# An antibody Fv against an Lrp/AsnC-family regulator

Target, an Lrp/AsnC family transcriptional regulator from Halobacteria (possibly one domain of it): MVTAYVMIKANTANVKQLSDAIHGVDAVESCHIVAGDVDLIAKLTADNPDGILEVVGEELRGLEGVEETQTYLTMSEPAAT

Starting design, an antibody Fv given as VH then VL: VH: QVQLVQSGAEVKKPGSSVKVSCKASGGIRKIKAVSWVRQAPGQGLEWMGWIIPYKDTTNYAQKFQGRVIITADESSNTAYMELNSLKSEDTAVYYCAKLRFVPGGGGPGSLRYYIEIWGQGTMVTVSS VL: DIVLTQTPLSLPVSLGDQASISCRSSQSLLHSNGNTYLHWYLQKPGQSPKLLIYKASNRASGVPDRFSGSGSGTDFTLKISRVEAEDLGVYFCSQTVQTSPYTFGAGTKLELK

Here is the predicted structure of the unmutated complex.
């Protein structure tokens, strides 16, 4: 099981609707609208790194309103307490 | 590999209610959308409604509007279907079904789904 | 409501035969988003339905390549290139092009001669 964070630039004014669609993707654990260089950040989980790439390429980038994505695959989980 | 495990068979009297549970197990992911479908003995499949828990949204088939309540508990990854004012024609196997979201496409879009995984079914018998 | 008409209702076969099942829709199942929301399920005796084909032609994970789906608009076909014993049961088409209601065909029983 692997985790990734995907930064998403939107080319739609309706970022809330895009957030709902992203959240609907099975591999998406959470999705937040953010302020900054990008418009949304999604947390993904999959069985392996190839699964993350497949979700990003086929499911996230296929959504209307997604302009660009940048994927950060985690190397280790933050220390859990 | 996600499995949907439903509560056990029930025998009910006319006028009563039944609440069937559906728990997702065998995976790490929460279910995004659940549909309920029933099958009367010797008959086809009849859609009852769906729920999208993270949007707190439900939709019911017109036939069941006012008698069915579909709910979900995201923390336990469990969906429920309650059918009230039971009649003999409500005797059926009740299935929960995991919906898969269909992303993509270039058109103006509302969310669309298909049934990906079915629960094992719960027999509900309504007899006088 | 969108009506799905399956033919035949019963399809007797011998093992190794090619089988073909038709599903005709009363309305187009092509959505403006470019997807076709026609799906195929197999219900084996005593079991719940299982997904075979989604969006007209895509095989679900673990489904053998002897199953193929085709068609567009209102006319759809499920083909089995070489029927095996594990393929026996009732096949349903289903549509989810509208948010409500979802509808199903009446089923096609694939059974041994």

## The site and the starting interface

Binder residues carry the prefix H: or L: for the heavy or light chain, and residues of the regulator are called target residues. Numbers run sequentially along each chain, so they will not match the usual antibody schemes. Structures and outcomes alike were computed, not measured at the bench, and whether any of these designs really binds is unknown.

The modelled contacts all came from the heavy chain. They centred on the end of a target helix (D20, A21, H23, G24) and the loop after it (V25 to V28), with E59 on a second helix and L63 just beyond it. Three acidic residues, D20, D26 and E59, gave this surface a negative character, broken by greasy patches at A21, V25 and L63.

In CDR-H1, H:I28 touched target M1, H:R29 lay against D26 and A27, and H:K32 hydrogen-bonded to the backbone of H23 and V28. In CDR-H2, H:Y54 covered D20, H23 and G24, beside H:K55 on D20. In CDR-H3, H:K98 and H:R100 formed salt bridges with D26, and H:R100 formed another with E59. H:F101 filled the greasy patch, H:P103 rested on E59 and L63, and H:L111 met A21. H:E116 sat near D26, negative facing negative.

Each round tested a change on the working design, meaning the best one so far. The heading is a good place to pause and guess.

## Round 1: H:E116->D

The predicted interaction between the target and the H:E116->D variant suffered, so the working design stayed as it was. H:E116, in CDR-H3, had its negative charge close to target D26. Aspartate is one carbon shorter but equally negative, so the mutation left the like-charge clash in place. Nearby, H:K32 lost its packing against D26 while H:R29 gained a hydrogen bond to T45. The lost packing may have contributed to the poorer result.

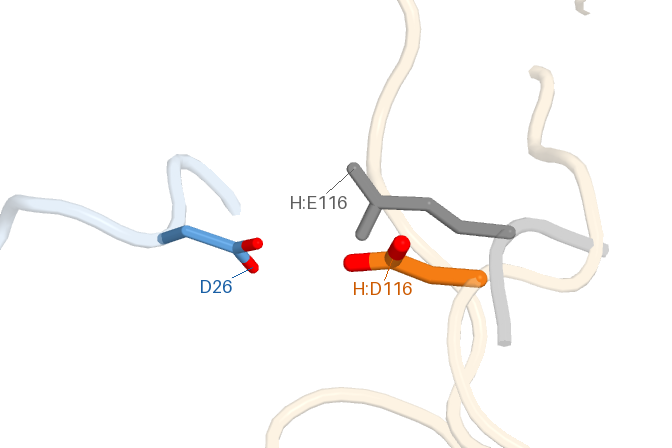
Close-up of H:E116->D with target D26; the old side chain is gray, the new one orange and the target blue. Only one of the repeated predictions is pictured each time, with dashes for its possible hydrogen bonds; a bond that most other predictions lack is treated as absent in the text.

## Round 2: H:Y54->F

For the binder in complex with the target, H:Y54->F was predicted to be a roughly affinity-neutral change, and it was not carried forward. H:Y54, in CDR-H2, packed on target D20, H23 and G24 and hydrogen-bonded to the backbone of D20 and G24. Phenylalanine lacks the hydroxyl, so those hydrogen bonds went, but the ring kept all three packing contacts. The likely reading is that the aromatic face mattered more here than the hydroxyl.

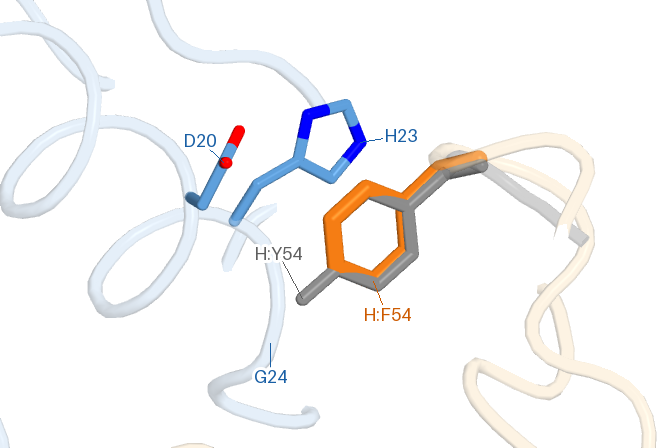
Close-up of H:Y54->F with target D20, H23 and G24.

## Round 3: H:P103->Y

When H:P103->Y was introduced, the complex with the target was predicted to be weaker, and the mutation was dropped. H:P103, in CDR-H3, had rested on target E59 and L63. The tyrosine kept L63 but lost E59. A much larger side chain probably fitted less well in the space the compact proline had occupied.

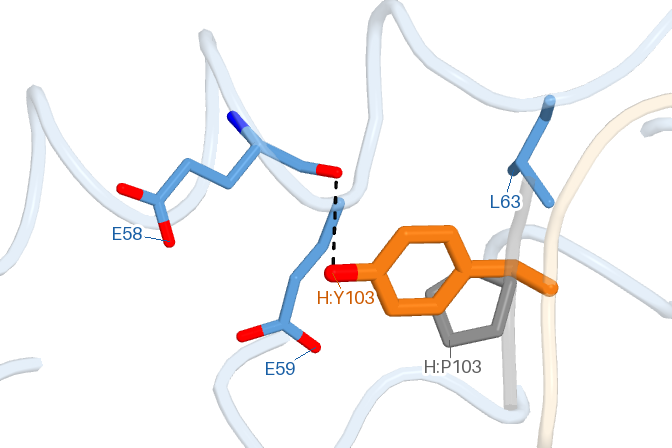
Close-up of H:P103->Y with target E58, E59 and L63.

## Round 4: H:G105->Y

The H:G105->Y variant, set against the working design, was predicted to be about an equivalent binder of the target, so nothing changed. H:G105, in CDR-H3, only grazed target G62 and E64, and the tyrosine did no more. The added ring found no firm contact, which fits the flat outcome.

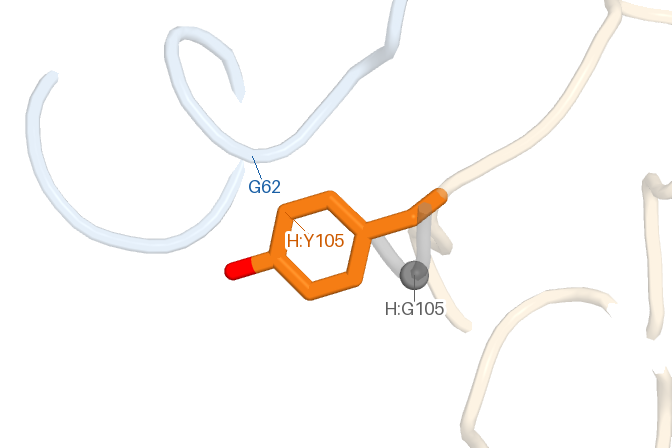
Close-up of H:G105->Y with target G62.

## Round 5: H:K55->S with H:G105->Y

Under the H:K55->S and H:G105->Y double variant, interaction with the target was predicted to be strongly disfavoured, and the pair was rejected. H:K55, in CDR-H2, had lain against target D20. The model could not place the double variant reliably, so its new contacts cannot be read. H:G105->Y alone had been about neutral, which points to the loss of H:K55, or to the combination. Serine is short and uncharged, a poor replacement for lysine beside an aspartate.

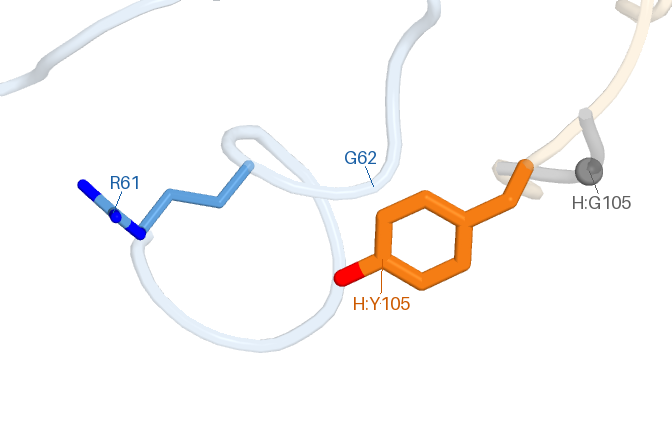
Close-up of H:G105->Y, from the variant that also carries H:K55->S, with target R61 and G62.

## Round 6: H:I28->V

The predicted interaction between the target and the H:I28->V variant was more or less unaffected, and the working design was kept. H:I28, in CDR-H1, had packed on target M1. Valine, one carbon smaller, made no steady contact. Losing that contact cost little in the prediction, so it was probably a minor one.

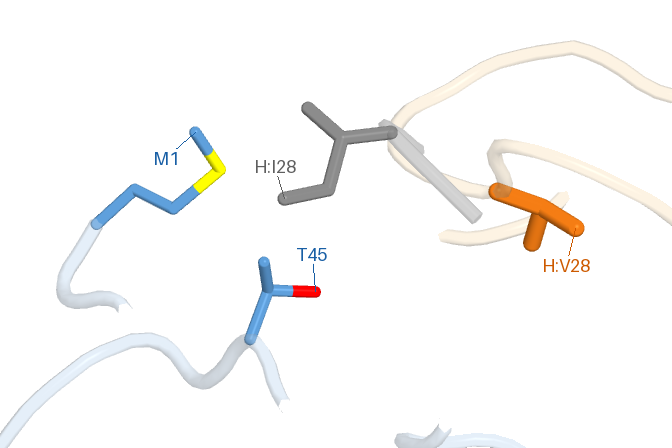
Close-up of H:I28->V with target M1 and T45.

## Round 7: H:R29->Q with H:G104->N

For the binder in complex with the target, the H:R29->Q and H:G104->N double variant was predicted to be an affinity-enhancing change, and both mutations entered the working design. In CDR-H1, Q29 kept what R29 had done: packing on target D26 and A27 and a hydrogen bond to the backbone of T45. In CDR-H3, G104 had brushed G62 and L63, and N104 brushed only G62. These contacts do not explain the gain, and since the mutations came together, neither can be given the credit.

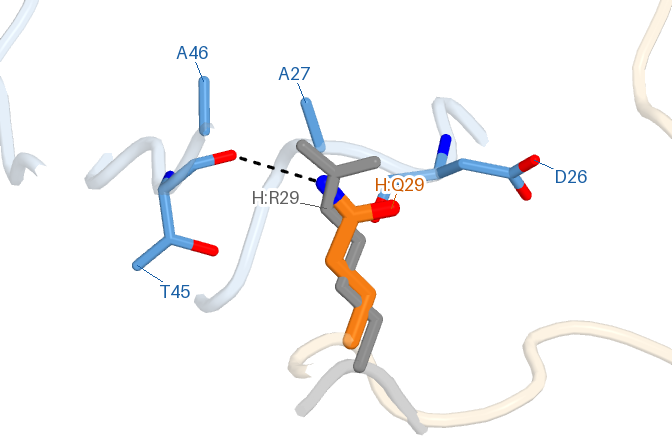
Close-up of H:R29->Q, from the variant that also carries H:G104->N, with target D26, A27, T45 and A46.

## Round 8: H:G105->K

When H:G105->K was introduced, the complex with the target was predicted to be much the same, and the glycine stayed. G105 had only skimmed target G62. The lysine packed on G62 and hydrogen-bonded to the backbone of R61. New contacts do not always bring a better prediction, and nothing in the model shows what offset these.

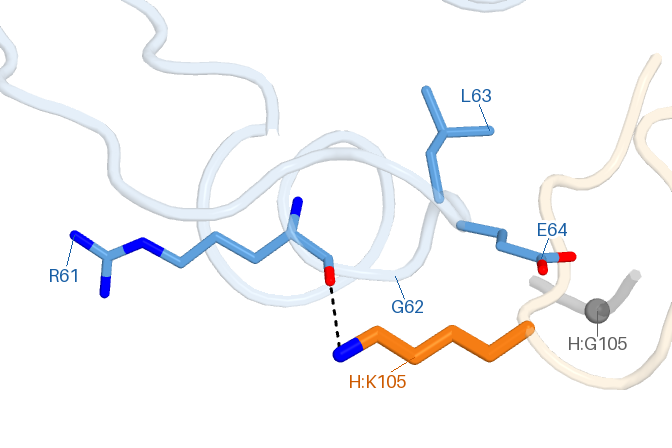
Close-up of H:G105->K with target R61, G62, L63 and E64.

## Round 9: H:Y54->W

The H:Y54->W variant, set against the working design, was predicted to be a near-equivalent binder of the target, and it was not adopted. Like phenylalanine in round 2, tryptophan kept the packing on target D20, H23 and G24 but lost the hydrogen bonds to the backbone of D20 and G24. H:K55 exchanged its packing on D20 for a salt bridge, and H:L111 lost A21. Again, an aromatic ring of a different kind seemed to serve about as well.

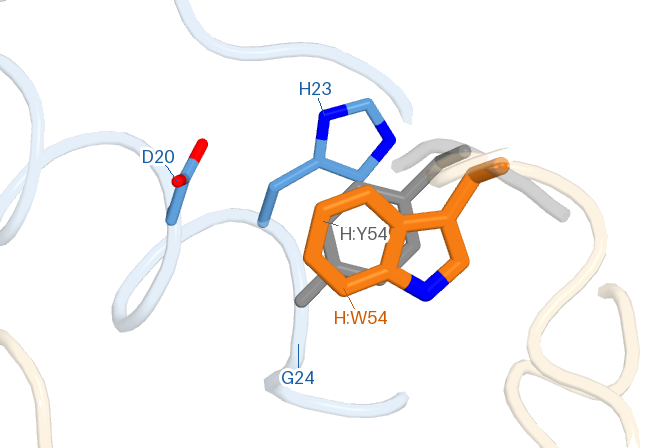
Close-up of H:Y54->W with target D20, H23 and G24.

## Round 10: H:G109->P

Under the H:G109->P variant, interaction with the target was predicted to be favoured, and the mutation was carried forward. H:G109, in CDR-H3, had barely met target Q17. Proline packed on L18 and A21, and its backbone hydrogen-bonded to Q17. H:K55 also gained a salt bridge with D20, while H:P108 let go of Q17 and L18 and H:L111 let go of A21. Proline offers a nonpolar surface that glycine lacks, which probably suited L18 and A21.

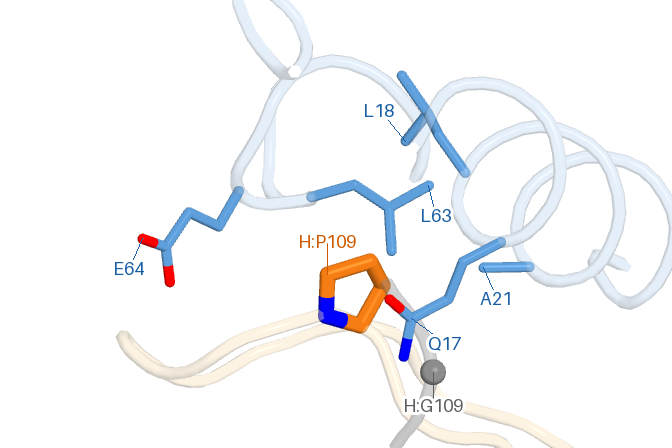
Close-up of H:G109->P, with the old binder laid onto the new pose, and target Q17, L18, A21, L63 and E64.

## Round 11: H:G107->D

The predicted interaction between the target and the H:G107->D variant benefited, and D107 joined the working design. H:G107, in CDR-H3, had just reached target E64. Aspartate hydrogen-bonded to T12 and N14, though it also packed on the acidic E64. Around it, N104 formed a backbone-to-backbone hydrogen bond with E64, and P108 packed on N14 and Q17, while P109 lost its backbone bond to Q17. A polar side chain facing polar T12 and N14 is a reasonable explanation for the gain.

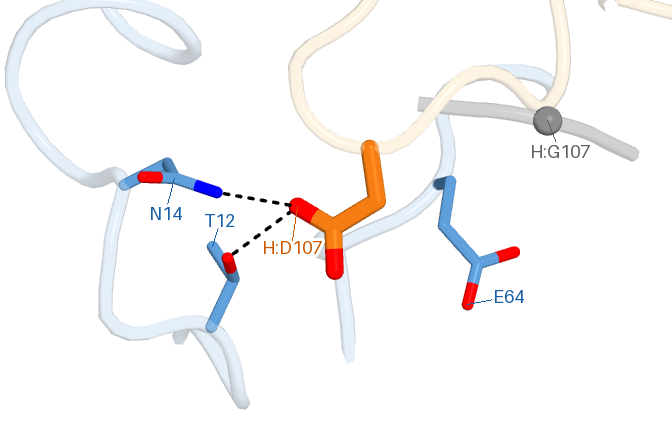
Close-up of H:G107->D, with the old binder laid onto the new pose, and target T12, N14 and E64.

## Round 12: H:G105->D

For the binder in complex with the target, H:G105->D was predicted to be an affinity-reducing change, so G105 remained. Glycine had lightly touched target G62 and E64. Aspartate put a negative charge near E64, also negative, and repulsion between them probably explains the loss.

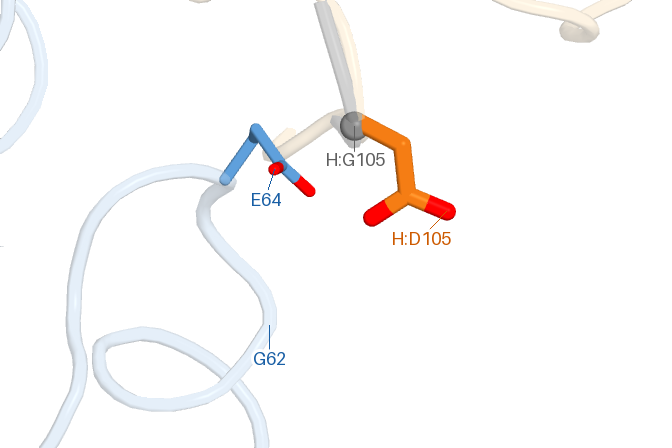
Close-up of H:G105->D with target G62 and E64.

## Round 13: H:R100->F

When H:R100->F was introduced, the complex with the target was predicted to be far weaker, and the mutation was discarded. H:R100, in CDR-H3, had formed salt bridges with target D26 and E59. The model gave no trustworthy placement for F100. Phenylalanine has no charge, so it could not have replaced either salt bridge.

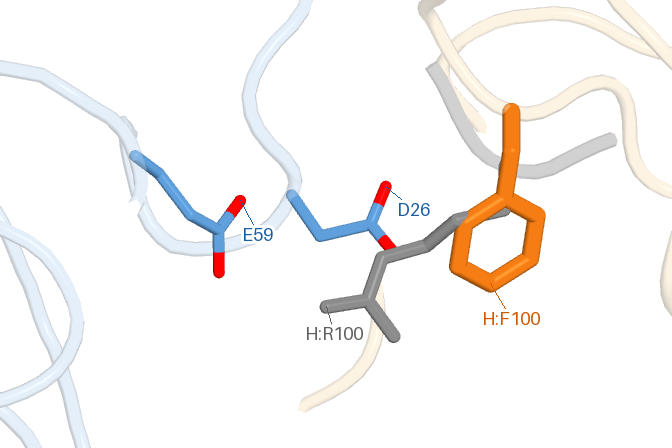
Close-up of H:R100->F with target D26 and E59.

## Round 14: H:G105->K

The H:G105->K variant, now set against a working design that carried P109 and D107, was predicted to be a stronger binder of the target, and K105 was kept. It hydrogen-bonded to the backbone of target R61 and packed on G62, L63 and E64, where glycine had made only slight contact. P109 lost its packing on L18. Lysine's positive charge suits acidic E64, the reverse of round 12. The same mutation had been about neutral in round 8, so its value seems to depend on the surrounding loop.

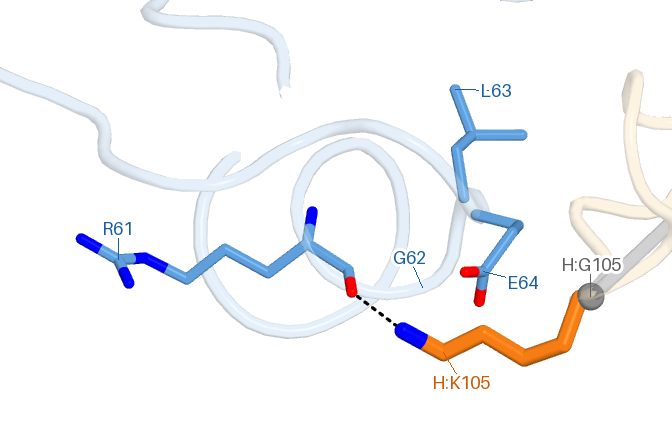
Close-up of H:G105->K with target R61, G62, L63 and E64.

## Round 15: H:R100->D

Under the H:R100->D variant, interaction with the target was predicted to be heavily disfavoured, and R100 stayed. The arginine's salt bridges with target D26 and E59 were again at stake, and again the new side chain could not be placed with confidence. Aspartate would set a negative charge where two acidic residues had been paired with a positive one.

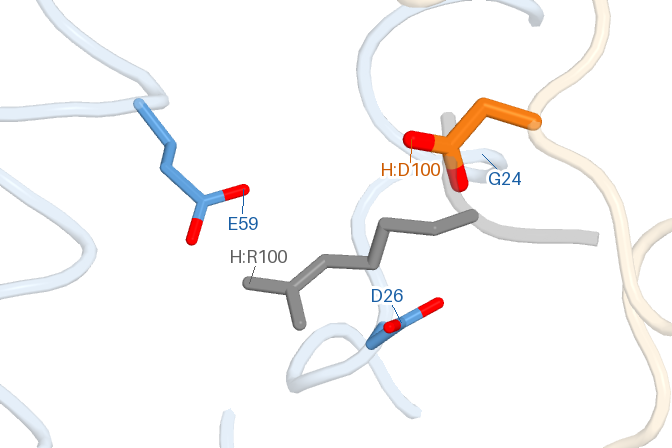
Close-up of H:R100->D with target G24, D26 and E59.

## The final design

The best design was the one from round 14, carrying H:R29->Q, H:G104->N, H:G109->P, H:G107->D and H:G105->K. It was predicted to bind far better than the start: VH: QVQLVQSGAEVKKPGSSVKVSCKASGGIQKIKAVSWVRQAPGQGLEWMGWIIPYKDTTNYAQKFQGRVIITADESSNTAYMELNSLKSEDTAVYYCAKLRFVPNKGDPPSLRYYIEIWGQGTMVTVSS VL: DIVLTQTPLSLPVSLGDQASISCRSSQSLLHSNGNTYLHWYLQKPGQSPKLLIYKASNRASGVPDRFSGSGSGTDFTLKISRVEAEDLGVYFCSQTVQTSPYTFGAGTKLELK

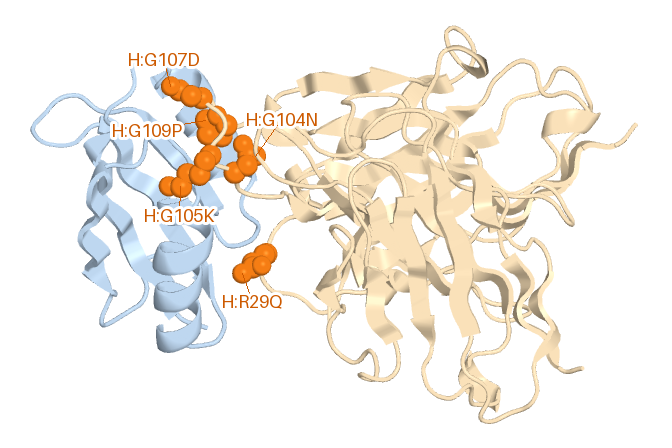
The whole final complex, with the target pale blue, the binder pale orange and the side chains that differ from the start as orange spheres.

## What this target wants from a binder

The predictions favored positive charge against the acidic surface. H:R100, between target D26 and E59, was the clearest case: both an uncharged aromatic and an acid there brought large predicted losses. H:K55 beside D20 also looked important, though its only test came with a second mutation. H:K98 and H:K32 contacted D26 too, but neither was varied.

At H:54 the predictions favored a flat aromatic side chain over D20, H23 and G24, and Y, F and W came out about equal. H:F101 filled the greasy patch of A21, G24, V25 and L63 and was never tested. H:P103 did better than tyrosine against E59 and L63, so bulk there is best avoided.

The tip of CDR-H3 offered the most room for gains. The predictions favored proline at H:109 near A21, a small polar acid at H:107 near N14, and lysine at H:105 near R61 and E64, at least once the other two were in place. Tyrosine at H:105 added nothing, and aspartate there did harm, so acids are best kept away from E64 at that position, even though one was welcome at H:107.

Some lessons stay open. Q29 and N104 helped as a pair, with their separate shares unknown. H:I28 tolerated valine. Shortening H:E116 to aspartate did not help, and a side chain without the negative charge was never tried near D26.